# A nanobody against the small subunit of 3-isopropylmalate dehydratase

The surface this nanobody covers is formed by the target's N-terminal segment, a neighbouring patch of nonpolar side chains, and a rim of loops and helices. The target is the small subunit of 3-isopropylmalate dehydratase from Mycobacteriales. All structures and outcomes here are computed predictions, plausible but untested by experiment.

Target sequence: MQKVTSHRGTAIALTQSNIDTDQIIPARHCLTTKRSGFAPHLFSRWRLDPNFALNDPNRSEATVLVGGANFGTGSSREHAVWALQDWGFAVVIAPSFGDIFYTNCGRAGLLPIRLAPDSHAQLVDDVLNDPQLQIQVDLLEYSVEWSGRREPLLIDADLRRRFIEGLDDIDLTLAYDQVIADFEKKHARIPMTRK

Starting nanobody: EVQLQESGGGLVQAGGSLRLSCAASGRGVSSLVLGWFRQAPGKEREFVAEIQMSDSSTYYADSVKGRFTISRDNAKNTVYLQMNSLKPEDTAVYYCAARRVFRRGFDYWGQGTQVTVSS

Backbone model:
Amino acid sequence: MQKVTSHRGTAIALTQSNIDTDQIIPARHCLTTKRSGFAPHLFSRWRLDPNFALNDPNRSEATVLVGGANFGTGSSREHAVWALQDWGFAVVIAPSFGDIFYTNCGRAGLLPIRLAPDSHAQLVDDVLNDPQLQIQVDLLEYSVEWSGRREPLLIDADLRRRFIEGLDDIDLTLAYDQVIADFEKKHARIPMTRK
Amino acid sequence: EVQLQESGGGLVQAGGSLRLSCAASGRGVSSLVLGWFRQAPGKEREFVAEIQMSDSSTYYADSVKGRFTISRDNAKNTVYLQMNSLKPEDTAVYYCAARRVFRRGFDYWGQGTQVTVSS
Repeated sequence: MQKVTSHRGTAIALTQSNIDTDQIIPARHCLTTKRSGFAPHLFSRWRLDPNFALNDPNRSEATVLVGGANFGTGSSREHAVWALQDWGFAVVIAPSFGDIFYTNCGRAGLLPIRLAPDSHAQLVDDVLNDPQLQIQVDLLEYSVEWSGRREPLLIDADLRRRFIEGLDDIDLTLAYDQVIADFEKKHARIPMTRK
Repeated sequence: EVQLQESGGGLVQAGGSLRLSCAASGRGVSSLVLGWFRQAPGKEREFVAEIQMSDSSTYYADSVKGRFTISRDNAKNTVYLQMNSLKPEDTAVYYCAARRVFRRGFDYWGQGTQVTVSS
């Protein structure tokens, strides 16, 4: 089977900072024993507003979510990630993420990447102006591309390897060593700005 | 959620051709990888081919490379497997399957369609 290292799609932008997991999926929807069927509950309180971005029929096929800073903060329910996936998202792009949400994305295979603030702001503006804007995410090239722009994507080295090799790759635990840990320490210099 | 329906199986002579179809329904098909597996009697299910719905990139098992082509209909969530130069060893139940782009495990499966290649 092919290792998937890139994704291309259109996007929805949610520019509010500190979007929490209860806003993503209210807790009352997390009691089911099913692992799917969460799309109807995604942002269910906010989707009551007909002007909410997920209600835009021009963006119904979007697979990239562009979120604000500290996306997925709050309680650590895996259901928030599952609801995003069930809606059709493969990638979430934000300046920063809640720590547990970020970890849960890795487990579920929802790709969480960061952009530097200026690049993120430009992406938000371009997404808001064009519902059909195509965004290319490439893990091998460490890039996000749109409208002829090419910006570095930011992702922890261990997480990148998990996505490139697939989530059920037992060999990832055997390949983890001191050299990889040293690179992760060196490359994890950006302070988290949550709270 | 995601549901898969195969069609197009049947009986064909060796050296012949057959086209399988897989119709996908449900939200988020464009963020999936769709593919084909097959299982001959008494054998384990084996990978045949897959296509990433977002960019149409393809991957094939060595046993079918050059003979089988996977493709998709951009206007429909439908994937095709064109099988040419068929051999008796291609006889199997063919299953459509789907996975999320960054996962290796296939979580969604069709019911299967029989392909029989006579000598």

Residues are numbered sequentially along each chain, without an antibody numbering scheme. Mutations are always in the binder, and each candidate is compared with the template, the best design so far.

## CDR3 and the target's N-terminal segment

What does E50->D + Y59->E + F102->Y do to binding? It is predicted to impair binding severely. In the template, binder E50 and Y59 hold target M1 and Q2, while binder F102 sits among target V4, H7, L111 and F163. The candidate has no reliable pose. Shortening one acid, replacing a ring with another acid and adding a hydroxyl to a nonpolar contact could each hurt, but their effects cannot be separated.

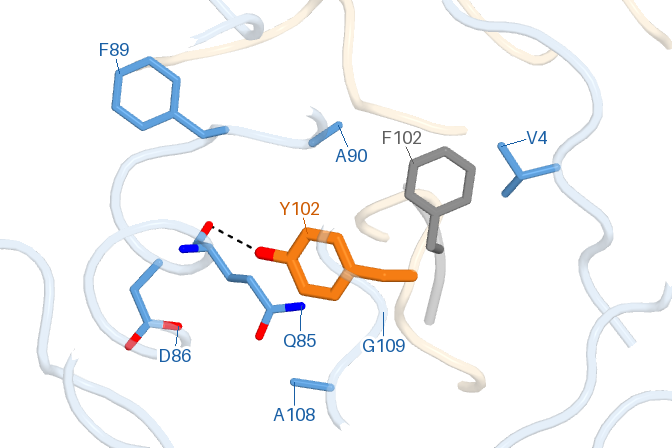
F102->Y, with the old side chain gray, the new one orange and target residues, including V4, A90 and A108, blue. The close-ups each come from a single predicted structure, whose polar contacts are dashed; the description keeps to bonds found in a majority of the models.

Is it true that F102->I alone changes binding very little? No, predicted binding deteriorates sharply. The CDR3 ring that lies against target V4, L111 and F163 gives way to a smaller, branched side chain, and the binder can no longer be placed with confidence. Being hydrophobic is apparently not enough here.

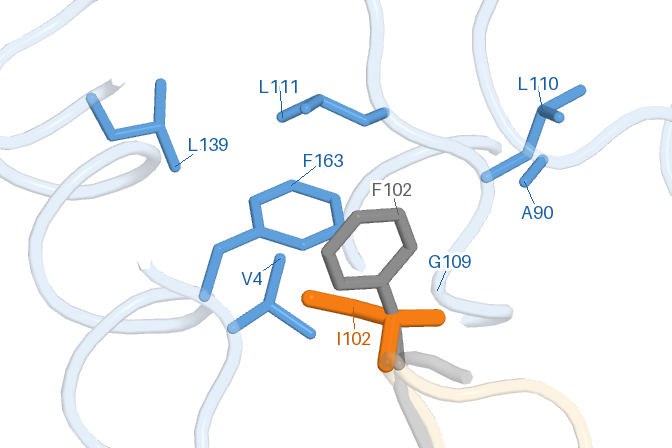
F102->I among target V4, L111, L139 and F163.

If only improvements are worth keeping, does R99->P qualify? It doesn't; modelled binding drops steeply. Binder R99 in CDR3 hydrogen-bonds to the backbone of target Q2. Proline cannot donate that bond and also restricts the loop's backbone, either of which may explain why no dependable pose emerges.

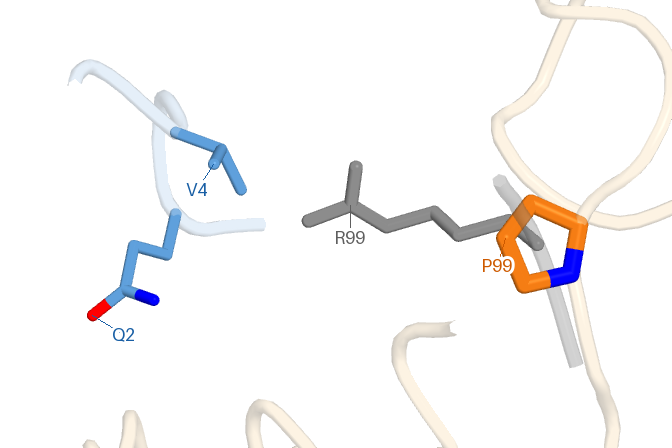
R99->P near target Q2 and V4, with the candidate laid onto the template's pose.

How does V101->F compare with the template in affinity? It is predicted to fall far short. Binder V101 rests against target V4, and with phenylalanine there the pose becomes uncertain. The ring probably needs more room than this part of CDR3 has.

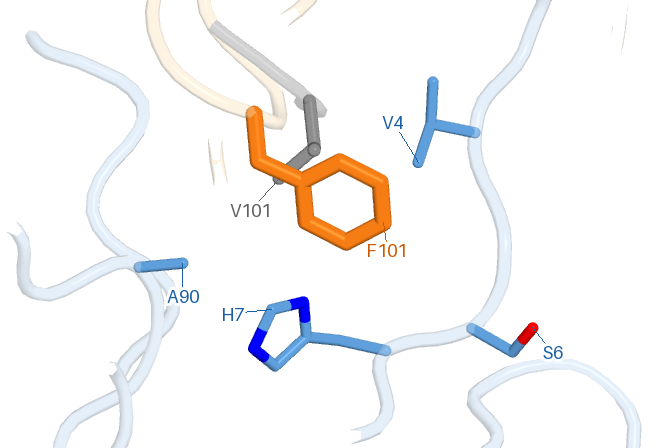
V101->F beside target V4, S6, H7 and A90.

## The CDR1 and CDR2 edges

Is the binder improved by G28->Y? It appears not; computed binding worsens greatly. Binder G28 in CDR1 only grazes target W87 and G88, yet the tyrosine candidate finds no convincing pose. Glycine may allow a close approach or a backbone turn that a bulky residue cannot.

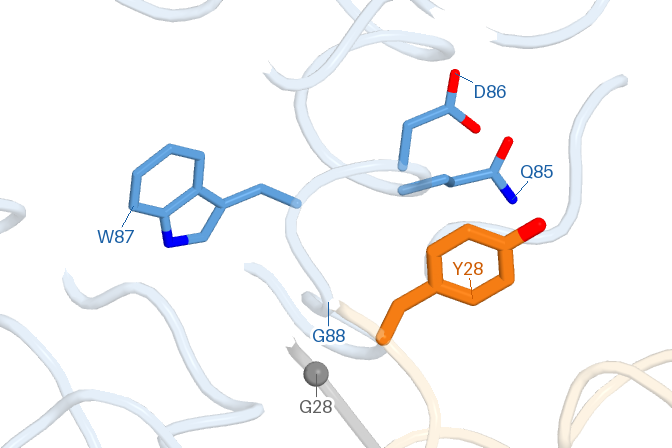
G28->Y beside target Q85, D86, W87 and G88.

What effect does S54->P have? It strongly impairs predicted binding. Binder S54 in CDR2 brushes target H7 and R8, whereas proline makes no lasting contact. The binder shifts, reaching target E61 and R35 but losing the hold of its S31 on target T63 and G88, and of its F47 on target M1. Proline may reshape the loop enough to disturb distant contacts.

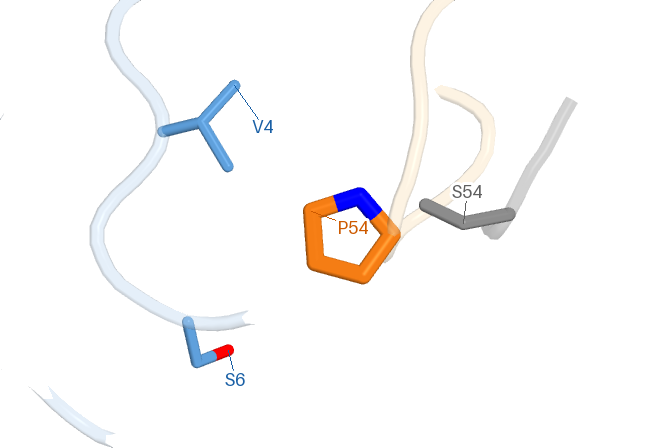
S54->P near target V4 and S6, with the old binder laid onto the new pose.

True or false: T58->R makes little difference? False; predicted binding improves, and this candidate becomes the template. Like threonine, arginine at this CDR2 position only skims target Q2. The gains lie elsewhere: binder E50 and Q52 add hydrogen bonds to target Q2, and binder E1 settles against target G37. The benefit seems indirect, since the arginine's own contacts do not explain it.

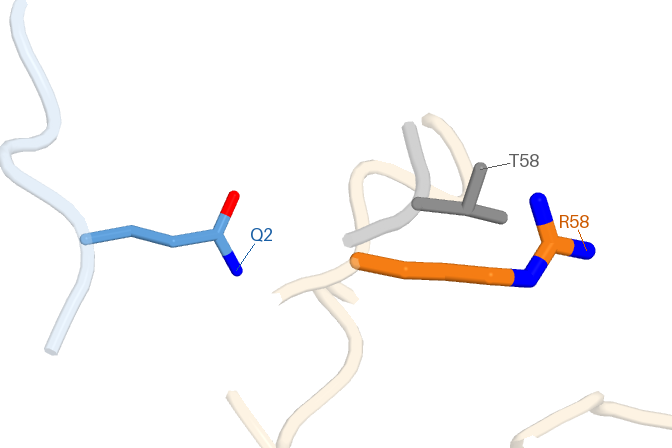
T58->R beside target Q2.

Does E50->D + S57->G + R58->I earn a place as an improvement? It doesn't; expected binding falls a long way. In the template, binder E50 lies against target M1 and hydrogen-bonds to target Q2, as does the backbone of binder S57. In the shifted pose, binder D50 forms a salt bridge with target R194 instead, and G57 and I58 have no stable partner. Losing this CDR2 grip is a likely cause, though no single mutation can be blamed.

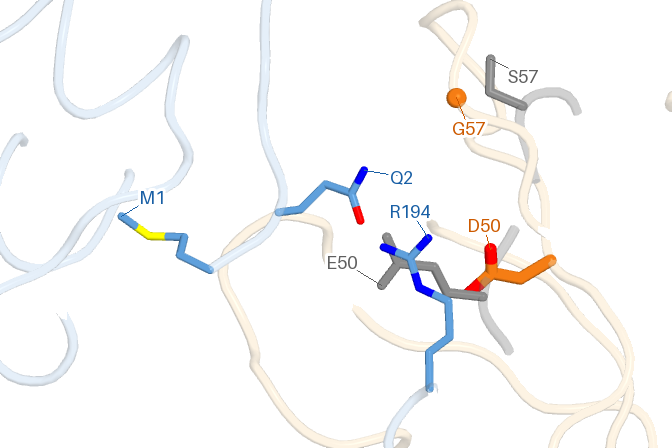
E50->D + S57->G with target M1, Q2 and R194.

## The flank of CDR3 and the end of CDR1

How does F106->Y measure up to the template? Its predicted affinity falls short. Either ring at this CDR3 position lies against target M1. Elsewhere, binder E1 leaves target G37, while binder Q52 gains target V4 and S6. These exchanges do not clearly account for the decline.

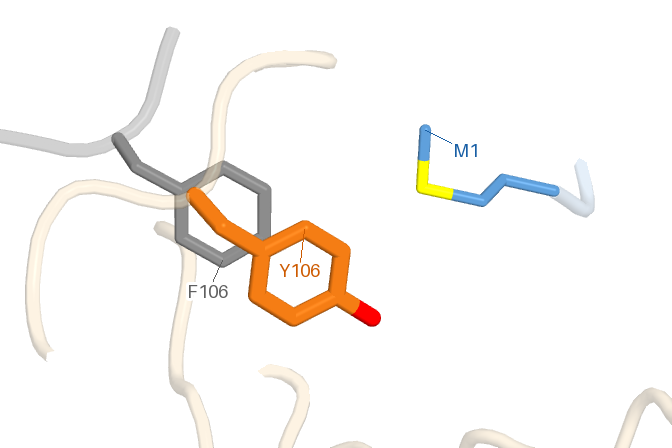
F106->Y against target M1.

Does R104->N improve the binder? It appears not; modelled binding is much worse. Binder R104 in CDR3 hydrogen-bonds to the backbone of target G166 and forms a salt bridge with target D171. Asparagine keeps only the backbone bond. The pose also moves, costing the hydrogen bonds from binder E1 to target G37 and binder E50 to the side chain of target Q2, so the salt bridge need not be the cause.

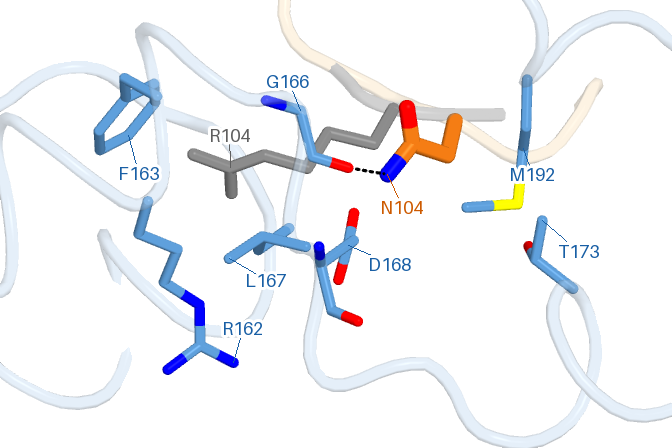
R104->N near target F163, G166, L167 and D168.

What does S31->A do to binding? It leaves predicted binding essentially unchanged, and the template stays. Alanine in CDR1 still rests on target T63 but cannot make serine's hydrogen bond to the backbone of target G88. That bond seems dispensable, or is offset by gains such as binder Q52 bonding to target S6.

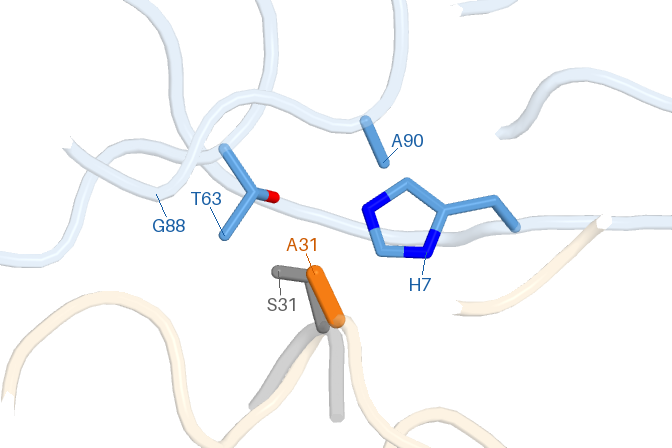
S31->A among target H7, T63, G88 and A90.

Is it true that R104->K changes binding very little? Yes, computed binding is about level, so arginine is retained. Lysine leans on target G166 without arginine's backbone bond or its salt bridge to target D171. As the pose shifts, binder R100 gains a salt bridge with target D86, which may compensate. The pairing with target D171 therefore looks optional.

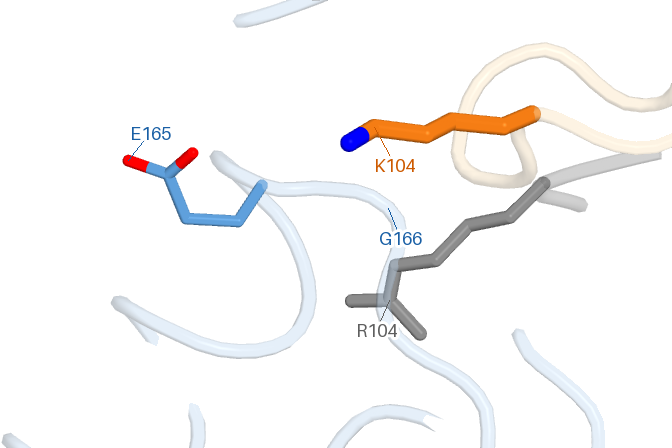
R104->K near target E165 and G166, with the old binder laid onto the new pose.

On a budget that covers only improvements, does L32->Y + R103->V + R104->N qualify? It qualifies; predicted binding goes up, and all three mutations enter the template. Binder Y32 lightly touches target Q85, where leucine has no steady contact. Binder V103 removes a positive charge near target R35 and brushes target A108, G109 and L167. Binder N104 gives up target D171 but lies on target G166 and hydrogen-bonds to target D168 and the backbone of E165.

Since R104->N alone does badly, its effect seems to depend on the accompanying mutations. Relief of charge repulsion is a plausible contribution, but none of the three can take sole credit.

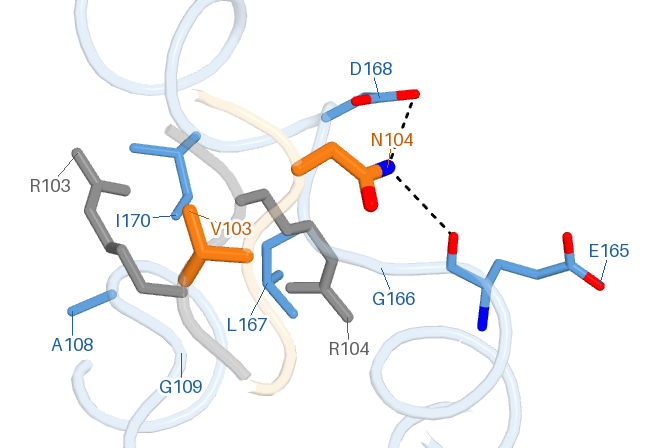
R103->V + R104->N with target A108, G109, E165, G166, L167 and D168.

## The aromatic contacts and their neighbours

How does F102->W compare with the template? It falls far short in predicted affinity. Binder F102 nestles against target V4, L111 and F163, and its backbone bonds to that of target L167. Tryptophan yields no trustworthy pose. Together with the isoleucine result, this suggests a site closely matched to phenylalanine in size and shape.

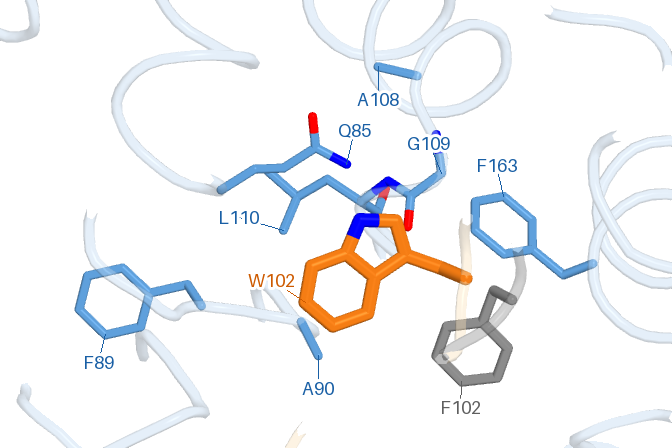
F102->W near target F89, A90, L110 and F163, with the candidate laid onto the template's pose.

Is the binder improved by S56->G + G105->D + F106->Y? It appears not; modelled binding hardly moves, and the template is kept. Binder positions 56 and 105 make no sustained target contact before or after, and Y106 preserves the packing on target M1. Tyrosine is tolerated here despite its earlier cost, a difference the contacts leave unexplained.

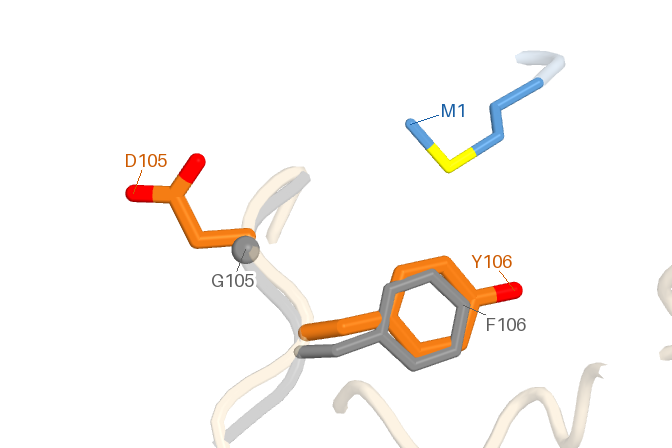
G105->D + F106->Y with target M1.

What happens to binding with Y32->N + Y59->D + F106->L? It is predicted to suffer greatly. Binder Y59 and F106 both cover target M1, with Y59 also meeting target Q2, while binder Y32 just reaches target Q85. With all these rings gone, no credible pose remains. Stripping aromatic surface from around the methionine is a reasonable suspect, though the mutations are not tested separately.

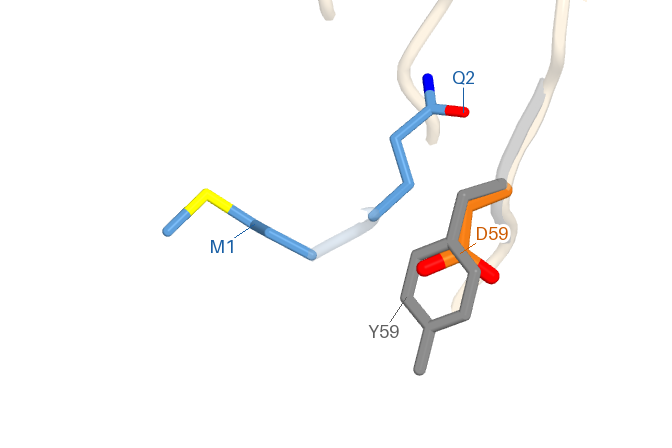
Y59->D near target M1 and Q2, with the candidate laid onto the template's pose.

True or false: S54->R + F106->H + Y108->D has little effect? False; expected binding deteriorates badly. In the template, binder S54 lies against target R8, binder F106 covers target M1, and binder Y108 skirts target D86. The mutations could bring like charges together at positions 54 and 108, and they make the ring beside the methionine more polar. Without a reliable pose, these explanations remain tentative.

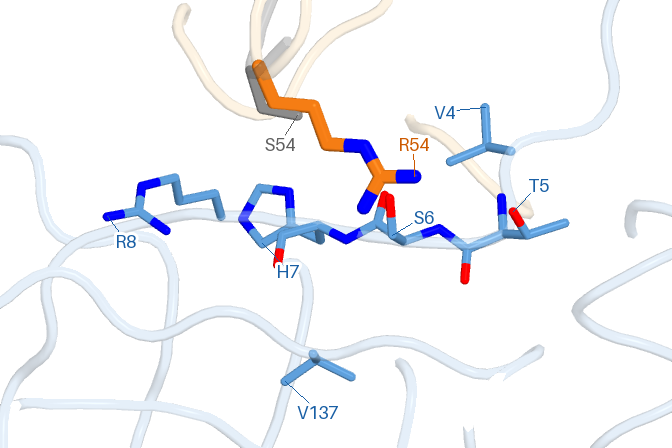
S54->R near target S6, H7 and R8, with the candidate laid onto the template's pose.

Does S54->N + Y59->N + R99->P qualify as an improvement? It doesn't; predicted binding goes down sharply. Binder S54 meets target R8, and binder Y59 and R99 both engage target M1 and Q2. The candidate has no well-defined pose. R99->P is very damaging alone in the starting design and may suffice here, although the other mutations could add to the loss.

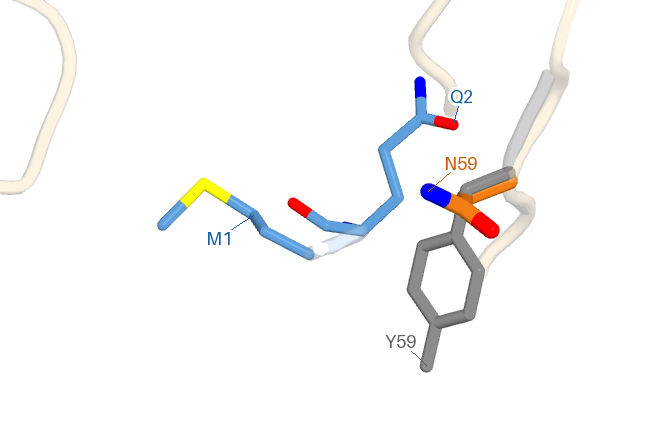
Y59->N near target M1 and Q2, with the candidate laid onto the template's pose.

## The whole interface

The best design overall carries L32->Y + T58->R + R103->V + R104->N. It is predicted to bind far better than the starting nanobody, and its interface is modelled with confidence.

Final nanobody: EVQLQESGGGLVQAGGSLRLSCAASGRGVSSYVLGWFRQAPGKEREFVAEIQMSDSSRYYADSVKGRFTISRDNAKNTVYLQMNSLKPEDTAVYYCAARRVFVNGFDYWGQGTQVTVSS

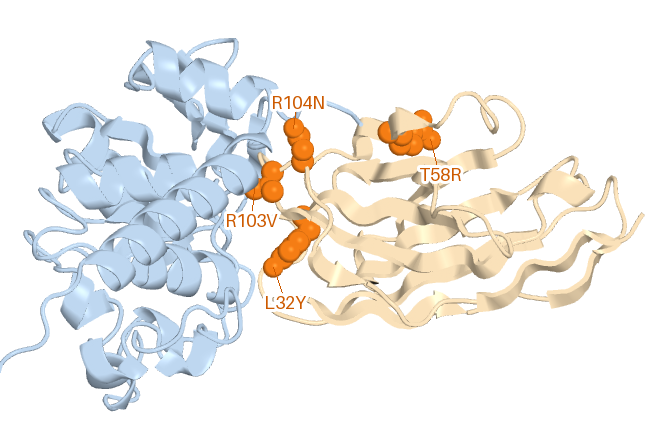
The final complex, with the target pale blue, the binder pale orange and the side chains that differ from the start as orange spheres.

The predictions favor a binder that wraps the target's N-terminus. Binder F47, Y59 and F106 supply aromatic surface around target M1, while the long polar side chains of binder E50 and R99 bond to the backbone of target Q2. Next to them, the nonpolar patch suits a compact valine at binder position 101 and phenylalanine at 102, where neither isoleucine nor tryptophan substitutes.

At the rim, binder R27 lies on target W87 and binder R100 pairs with target D86. The predictions also favor arginine at binder position 58, apparently indirectly, and the combination of aromatic Y32, uncharged V103 and hydrogen-bonding N104. Binder positions 31, 56 and 105 seem to tolerate the substitutions tried.

The changes to avoid in the binder, on these predictions, are proline at 54 or 99, large rings at 28 or 101, and asparagine at 104 without its companion mutations. Combinations that remove the rings around target M1 or loosen the CDR2 grip on target Q2 are also strongly disfavored.